Engineer: The target is a dinitrogenase iron-molybdenum cofactor biosynthesis domain-containing protein from the TACK group of archaea.

Its sequence is: MELAGGLDEELERIRERKRREMLQRLKEIGKEIGGGRLSRVVIPISEDRGVDSQLSSHFGRAPFFAVFELSEDGQVLSYRAVPNDSEHFGGVGLPPDRILQLEPDAVITYGMGPRALSRFQNARVAVLRANSSRVRDVLSAYARDELEELTEGCHHARHRP

The starting design, a 63-residue minibinder, is: SERAEHDRQSRRFARQISGVVAEAEAAGLTPGEMRDVRAAAKRARRLLKARIFRFERKMARRQ

A model of the two together, with the target as the first chain:
């Protein structure tokens, strides 16, 4: 008797339609929230090769900060590398303050100490954990909203290998 | 005021996101289907937080 099997297939069809509907509704809410605004993302890098750059293992000792302007769908609209002229490189100011002067919406790095994280949090700048050593890969993950936000500092922050 | 309007819009977005998740739970989606819905809701909430942060940075510059 296929009555129970036929009912199960119908219920699965209803659930799948509801799943797709709910995902689409959430996507549309997200688009309305974003309002078409560009995102400025800062990524501490060890070399200036644009999207082929390697992330620095420590954000504050990175020789450069990559500054990307991204469209709502994650397309790179502009790029520049800014030398890190903080106190670590003979300049003035701590690395978090130098990055904040670039006016980012988000910073992508492997981790940072709790004082640095608090500085970005107080300035309302998101800090996202990198999931790859290449800028191209972390930008793709950023556009897909796959990067974890750091909400607690790490005294044992793991540097990339 | 601009702040009051922003706060009303932010609360509306938060309720909309939570409403979709609650509707999914009531519809009896499987754990895997609910995982998809919760992930999409997490993405929307992160966008909302970014919108709020941009507004707060804007207001802070005006003071």
């Amino acid at each position: 008797m296929e009555l129970a099997g036929g009912l199960d297939e119908e219920l699965e069809r209803i659930r799948e339609r509801k799943r797709r509907e709910m995902l689409q509704r959430l996507k549309e809410i997200g688009k309305e929230i974003g309002g078409g605004r560009l995102s400025r993302v800062v990524i501490p890098i060890s070399e200036d090769r644009g999207v082929d750059s390697q992330l620095s293992s420590h954000f504050g000792r990175a020789p450069f900060f990559a500054v990307f302007e991204l469209s709502e769908d994650g397309q790179v609209l502009s790029y520049r590398a800014v030398p890190n002229d903080s106190e670590h490189f003979g300049g003035v100011g701590l690395p978090p303050d130098r990055i904040l002067q670039l006016e980012p919406d988000a910073v992508i790095t492997y981790g940072m100490g709790p004082r640095a994280l608090s500085r970005f949090q107080n300035a309302r700048v998101a800090v996202l954990r990198a999931n790859s050593s290449r800028v191209r890969d972390v930008l793709s993950a950023y556009a897909r909203d796959e990067l974890e936000e750091l909400t607690e500092g790490c005294h044992h922050a793991r540097h990339r290998p | 005021s601009e702040r009051a309007e922003h706060d009303r819009q932010s609360r509306r977005f938060a309720r909309q996101i939570s409403g979709v998740v609650a509707e999914a739970e009531a519809a009896g989606l499987t754990p895997g289907e609910m995982r998809d819905v919760r992930a999409a809701a997490k993405r929307a909430r992160r966008l909302l937080k970014a919108r709020i942060f941009r507004f707060e940075r804007k207001m802070a510059r005006r003071q």

Where does it sit?

Analyst: Its two helices lie along the target helix that includes Arg15 through Ile33, and the second reaches the target's loop residues Asp105, Arg124 and Asp145. Every structure and change in binding here is predicted, not measured. Each design is compared with the current lead, initially the starting design.

Engineer: Do the binder swaps Phe13Leu and Val20Leu push affinity up or down?

Analyst: Neither way, by prediction. Leu13 still meets target Glu32 and Ile33, and Leu20 still meets target Met22, Arg25 and Leu26. Leucine seems to offer comparable hydrophobic cover. Only improvements carry forward, so the current lead stays.

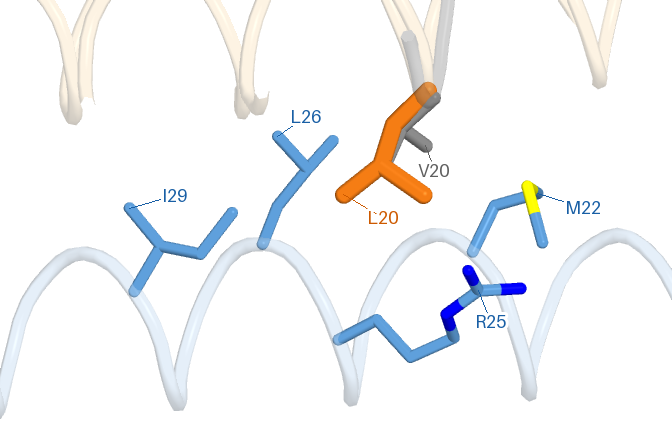
Val20Leu, with the old side chain gray, the new one orange, and target Met22, Arg25, Leu26 and Ile29 blue. The close-ups each come from a single predicted structure, whose polar contacts are dashed; the text counts only contacts that most of the models share.

Engineer: Does Phe13Leu with Ala41Phe reduce binding?

Analyst: Yes, it reduces predicted binding. Leu13 keeps the same partners, but where Ala41 rests against target Leu26, phenylalanine only grazes it. Since Leu13 is tolerated in the previous design, the likely trouble is a ring too bulky for position 41.

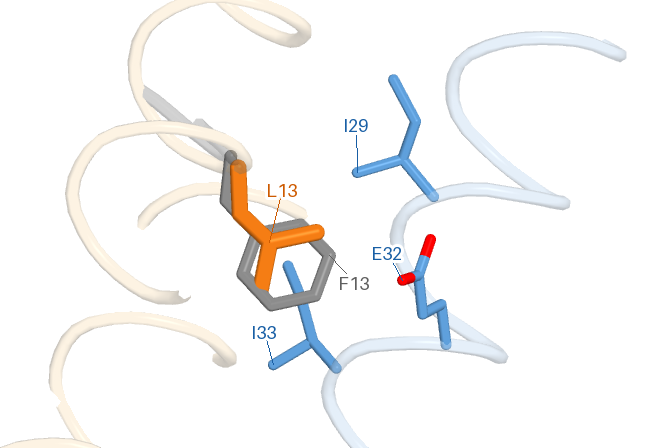
Phe13Leu beside target Ile29, Glu32 and Ile33.

Engineer: Is Arg46Asn an improvement?

Analyst: No, modelled binding is neither better nor worse. Arginine forms a salt bridge with target Asp145, while the shorter, neutral asparagine finds no lasting partner. That bridge appears dispensable.

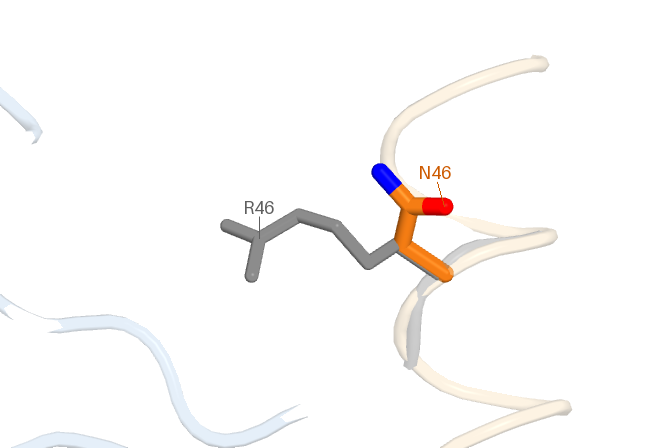
Arg46Asn, with the old binder overlaid on the new pose and no target residue near enough to draw.

Engineer: What do you predict for target engagement with Arg46Lys and Lys49Glu?

Analyst: Probably no change. The respective salt bridges to target Asp145 and Glu149 disappear, and neither new residue settles against the target. Water competes for surface charges, which may explain why these pairs are worth little.

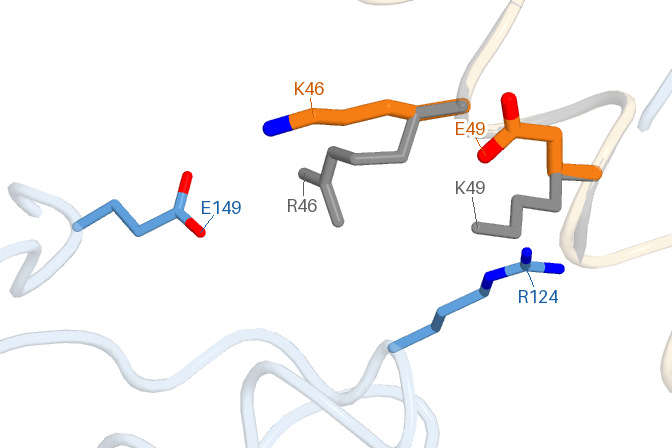
Arg46Lys and Lys49Glu with target Arg124 and Glu149, the old binder overlaid on the new pose.

Engineer: Judge Glu33Gln with Phe53Asn: does binding drop?

Analyst: No, it is predicted to climb. Binder Glu33 pairs with target Arg15 but sits near the like charge of target Glu16. Neutral glutamine gives up that bridge and hydrogen-bonds to target Glu12 and Glu16. Binder Phe53 only leans on target Arg124, whereas asparagine also hydrogen-bonds to it. Either swap could supply the gain, and both enter the current lead.

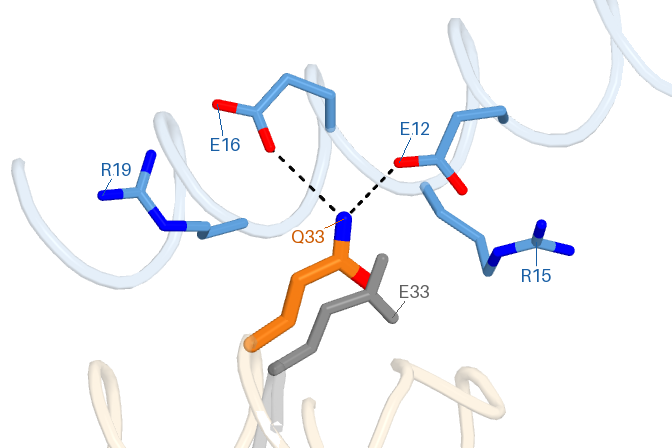
Glu33Gln among target Glu12, Arg15, Glu16 and Arg19.

Engineer: In your view, which way does Leu29Ile move affinity?

Analyst: Neither direction, the prediction suggests. This binder loop residue keeps target Arg15 and trades target Arg19 for Lys18. Either isomer can presumably lie along the carbon stems of these long side chains.

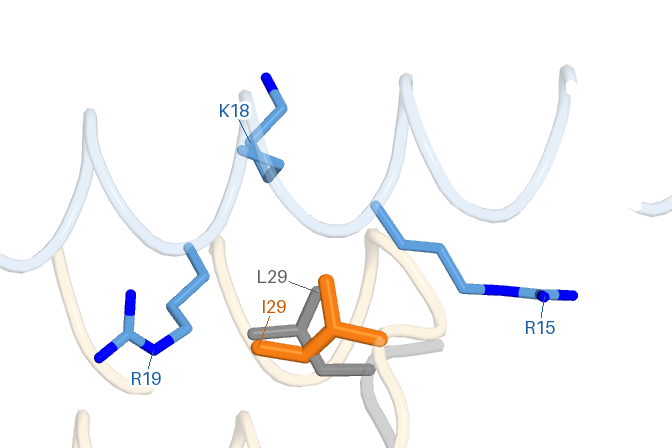
Leu29Ile near target Arg15, Lys18 and Arg19.

Engineer: Do Arg12Leu and Glu56Val weaken binding?

Analyst: No, computed binding holds. Leu12 loses arginine's salt bridge to target Glu32, and Val56 touches target Arg124 as the glutamate does. Neither binder charge looks essential.

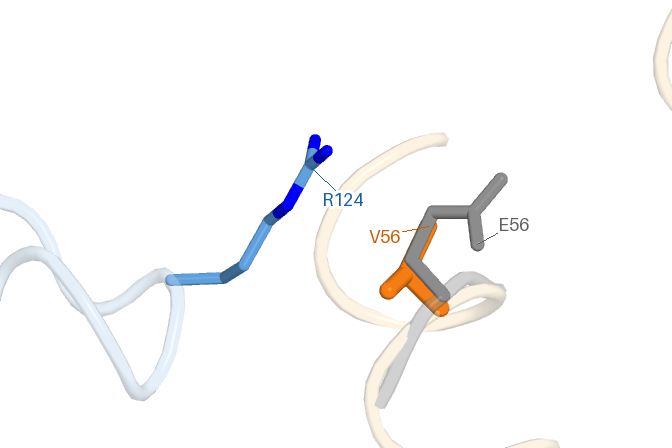
Glu56Val next to target Arg124.

Engineer: Does Gln16Arg with Arg43Leu improve on the current lead?

Analyst: No, expected binding is about the same. Arg16 stays against target Ile29 and pairs with target Glu32, but binder Arg12 loses that pairing, so the bridge just changes hands. Leu43 rests on target Asp145, which the arginine only brushes.

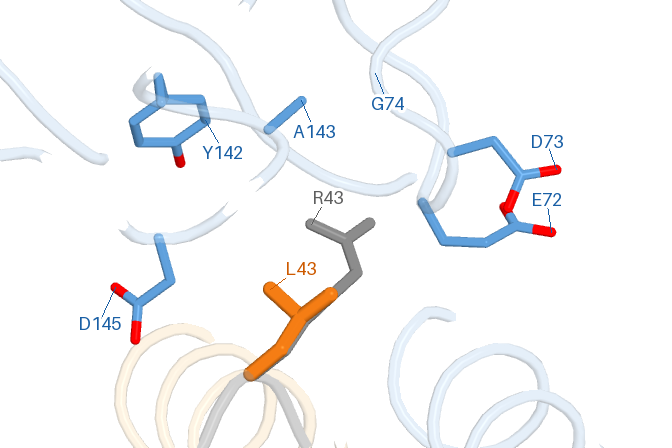
Arg43Leu near target Glu72, Asp73, Ala143 and Asp145.

Engineer: Predict the consequence of Ile17Leu and Lys49Trp.

Analyst: Probably weaker engagement. Leu17 meets target Ile29 more fully than isoleucine does, and Trp49 abandons the bridge to target Glu149 to lie on target Arg124. Binder Glu56 and Arg57 lose their packing against target Arg124 and Ala123, respectively. The Lys49Glu design tolerates losing that bridge, so tryptophan's bulk or the new shape at 17 is the likelier cause.

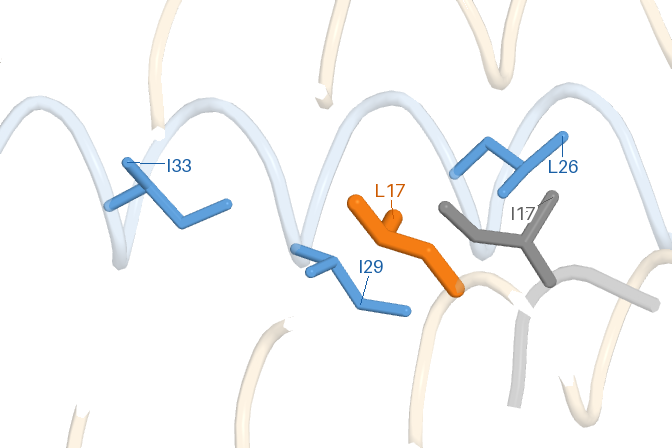
Ile17Leu beside target Leu26, Ile29 and Ile33.

Engineer: Consider Leu29Arg: does binding fall?

Analyst: No, it holds steady in the model. The side chain moves from target Arg15 and Arg19 to target Met22, and binder Gln33 loses its hydrogen bond to target Glu16. This loop position seems to accommodate quite different side chains.

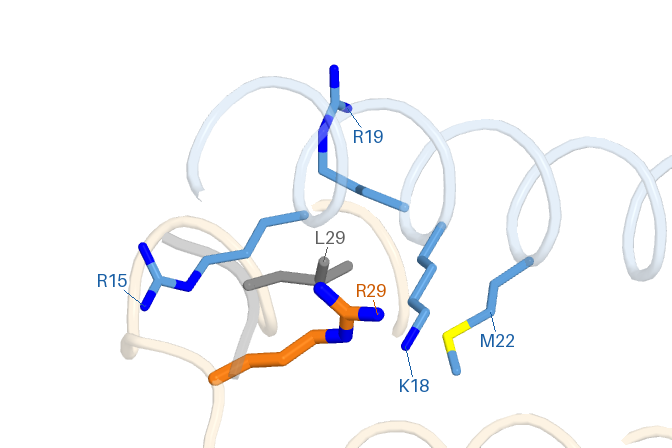
Leu29Arg among target Arg15, Lys18, Arg19 and Met22.

Engineer: Would you say Arg43Asp sends affinity up or down?

Analyst: Down, by prediction. Both residues only skim the target, so direct contacts don't explain it. Target Glu72, Asp73 and Asp145 are nearby, however, and may repel an added acid. That would fit neutral leucine being tolerated here earlier.

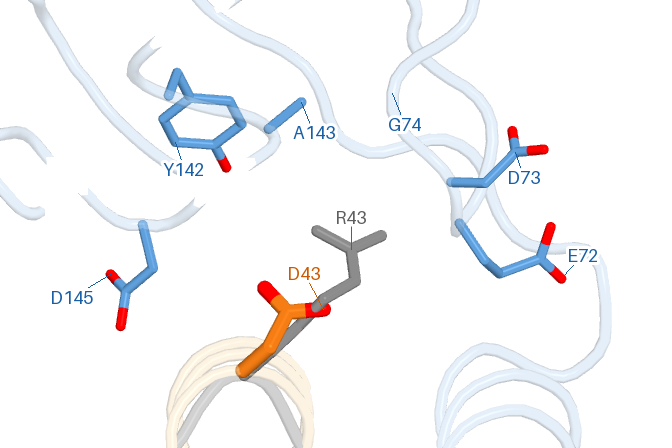
Arg43Asp near target Glu72, Asp73, Ala143 and Asp145.

Engineer: Do Thr30Ser and Asn53Ser reduce binding?

Analyst: Yes, they are expected to. Ser30 loses threonine's faint contact with target Glu12 and Arg15. Ser53 still touches target Arg124 but lacks asparagine's hydrogen bond, perhaps because it is shorter. That loss is a plausible cause, though the swaps aren't separated.

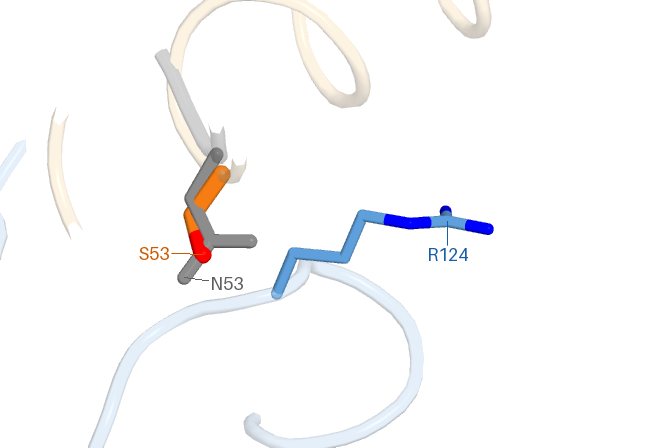
Asn53Ser beside target Arg124.

Engineer: Is Thr30Lys with Arg57Val a step forward?

Analyst: No, a predicted regression. Lys30 gains a salt bridge to target Glu12 but approaches the positive target Arg15. Binder Arg57 bridges to target Asp105, lies against target Ala123 and Arg124, and hydrogen-bonds to the latter's backbone. Short, nonpolar valine retains only a glancing touch on Ala123.

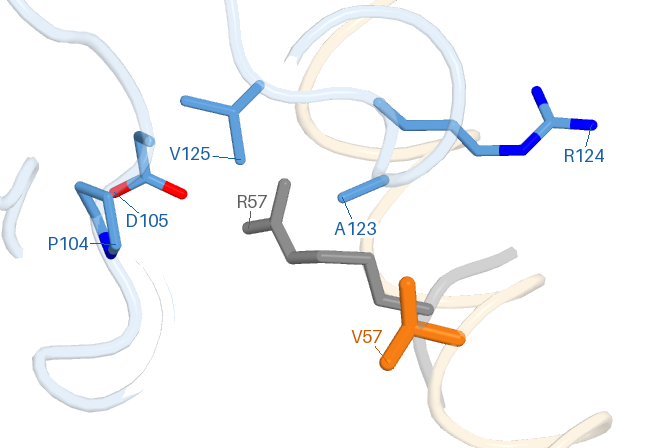
Arg57Val with target Pro104, Asp105, Ala123, Arg124 and Val125.

Engineer: What should Arg43Leu and Arg57Lys do to engagement?

Analyst: The prediction is weaker engagement. Position 43 remains at the fringe, while Lys57, though still positive, loses the bridge to target Asp105 and the backbone bond to target Arg124. With Leu43 tolerated earlier, I infer that position 57 needs arginine's broad, hydrogen-donating guanidinium group.

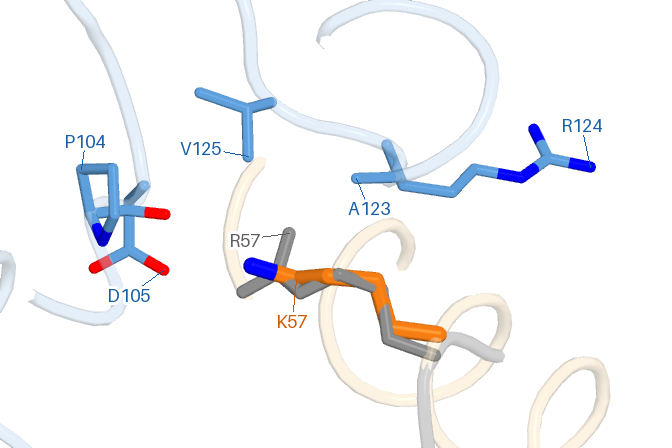
Arg57Lys with target Pro104, Asp105, Ala123, Arg124 and Val125.

Engineer: Judge Asp36Val with Ala50Ile: does binding decline?

Analyst: No, modelled binding rises. Val36 gives up aspartate's bridge to target Arg19 but stays against target Leu23, a natural partner for a hydrophobic side chain. Ile50 reaches target Asp105, where alanine makes no lasting contact, and binder Arg54 gains a hydrogen bond to the backbone of target Leu38. Better packing at either position may be responsible, and both swaps join the current lead.

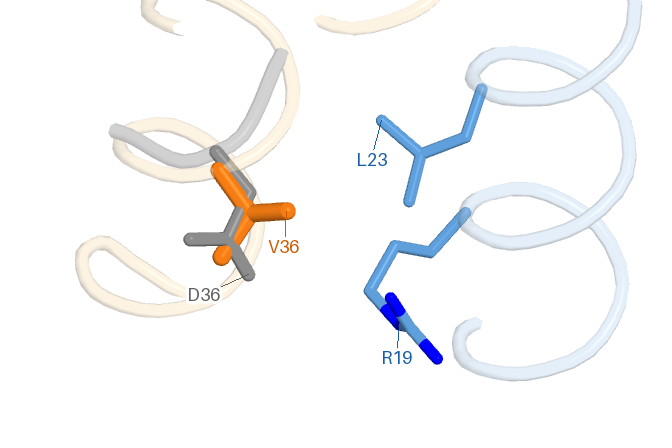
Asp36Val beside target Arg19 and Leu23.

Engineer: What is your opinion of Ala44Ile: affinity up or down?

Analyst: Neither, as computed. Alanine hardly reaches the target, while isoleucine sits against target Leu26 and Gly30. But binder Ile17 comes off target Ile29, and binder Ala40 off target Leu26, so gains and losses may cancel.

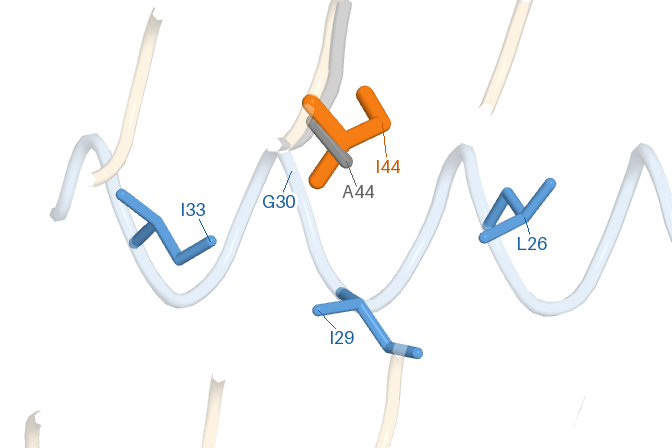
Ala44Ile among target Leu26, Ile29, Gly30 and Ile33.

Engineer: Do Glu23Arg and Lys42Glu lessen binding?

Analyst: Yes, predicted binding falls. Binder Glu23 pairs with target Arg25, and binder Lys42 holds target Asp145 by a salt bridge and a backbone hydrogen bond. Both replacements are left with marginal contact. Each reversal brings like charges together, so either could contribute.

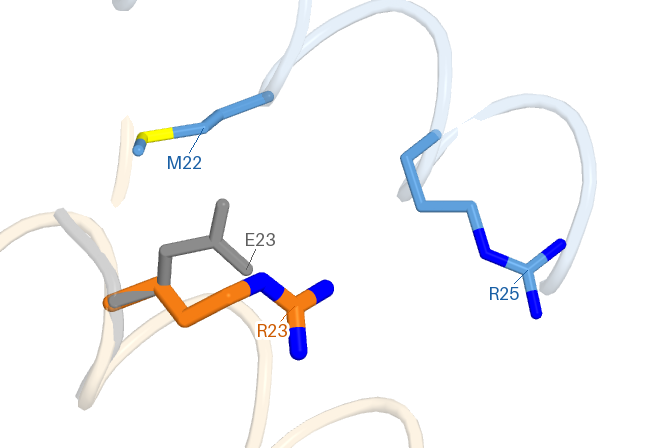
Glu23Arg near target Met22 and Arg25.

Engineer: Does Leu47Ile represent an improvement?

Analyst: Yes, a predicted improvement, and it becomes the current lead. Isoleucine keeps leucine's contacts with target Gly30 and Glu72 and adds target Ile33. Binder Ile50 now reaches target Leu38, and binder Arg46 and Arg57 gain hydrogen bonds to the backbones of target Ala143 and Pro104, although binder Lys42 loses its bonds to target Asp145. Branching nearer the backbone apparently fits this surface better.

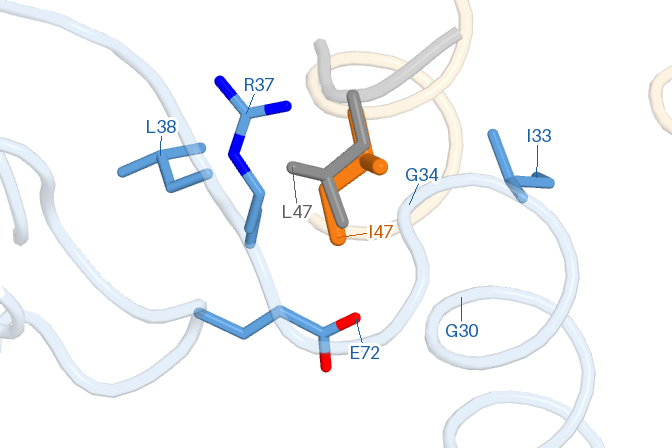
Leu47Ile among target Gly30, Ile33, Leu38 and Glu72.

Engineer: Which design is best overall?

Analyst: The one carrying Glu33Gln, Asp36Val, Leu47Ile, Ala50Ile and Phe53Asn. Its predicted binding is far better than the starting design's, and its interface is modelled with confidence.

Its sequence is: SERAEHDRQSRRFARQISGVVAEAEAAGLTPGQMRVVRAAAKRARRILKIRINRFERKMARRQ

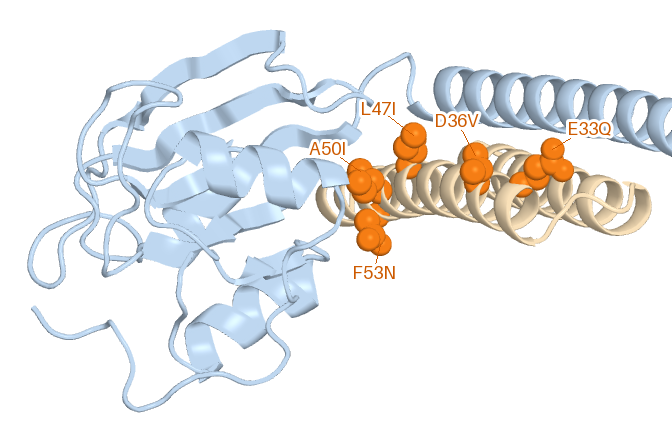
The final complex, with the target pale blue, the binder pale orange and side chains that differ from the start as orange spheres.

Engineer: So what does this target want from a binder?

Analyst: The predictions favor closely fitted nonpolar side chains along the target helix from Met22 to Ile33. Binder Phe13, Ile17, Val20, Val36, Ala41 and Ile47 help supply these, and Ile50 extends the packing to target Leu38. Of the retained swaps, only Leu47Ile shows its benefit alone.

At the polar ends, they favor neutral hydrogen-bonding side chains: binder Gln33 facing target Glu12 and Glu16, and binder Asn53 facing target Arg124. They also favor keeping arginine at binder position 57, where it engages target Asp105 and the nearby backbone. Binder positions 12, 29 and 46 look more forgiving.

The predictions argue against an acid at binder position 43. With less certainty, because the swaps come in pairs, they also disfavor large aromatics at 41 or 49, serine at 53, and charge reversals at 23 and 42.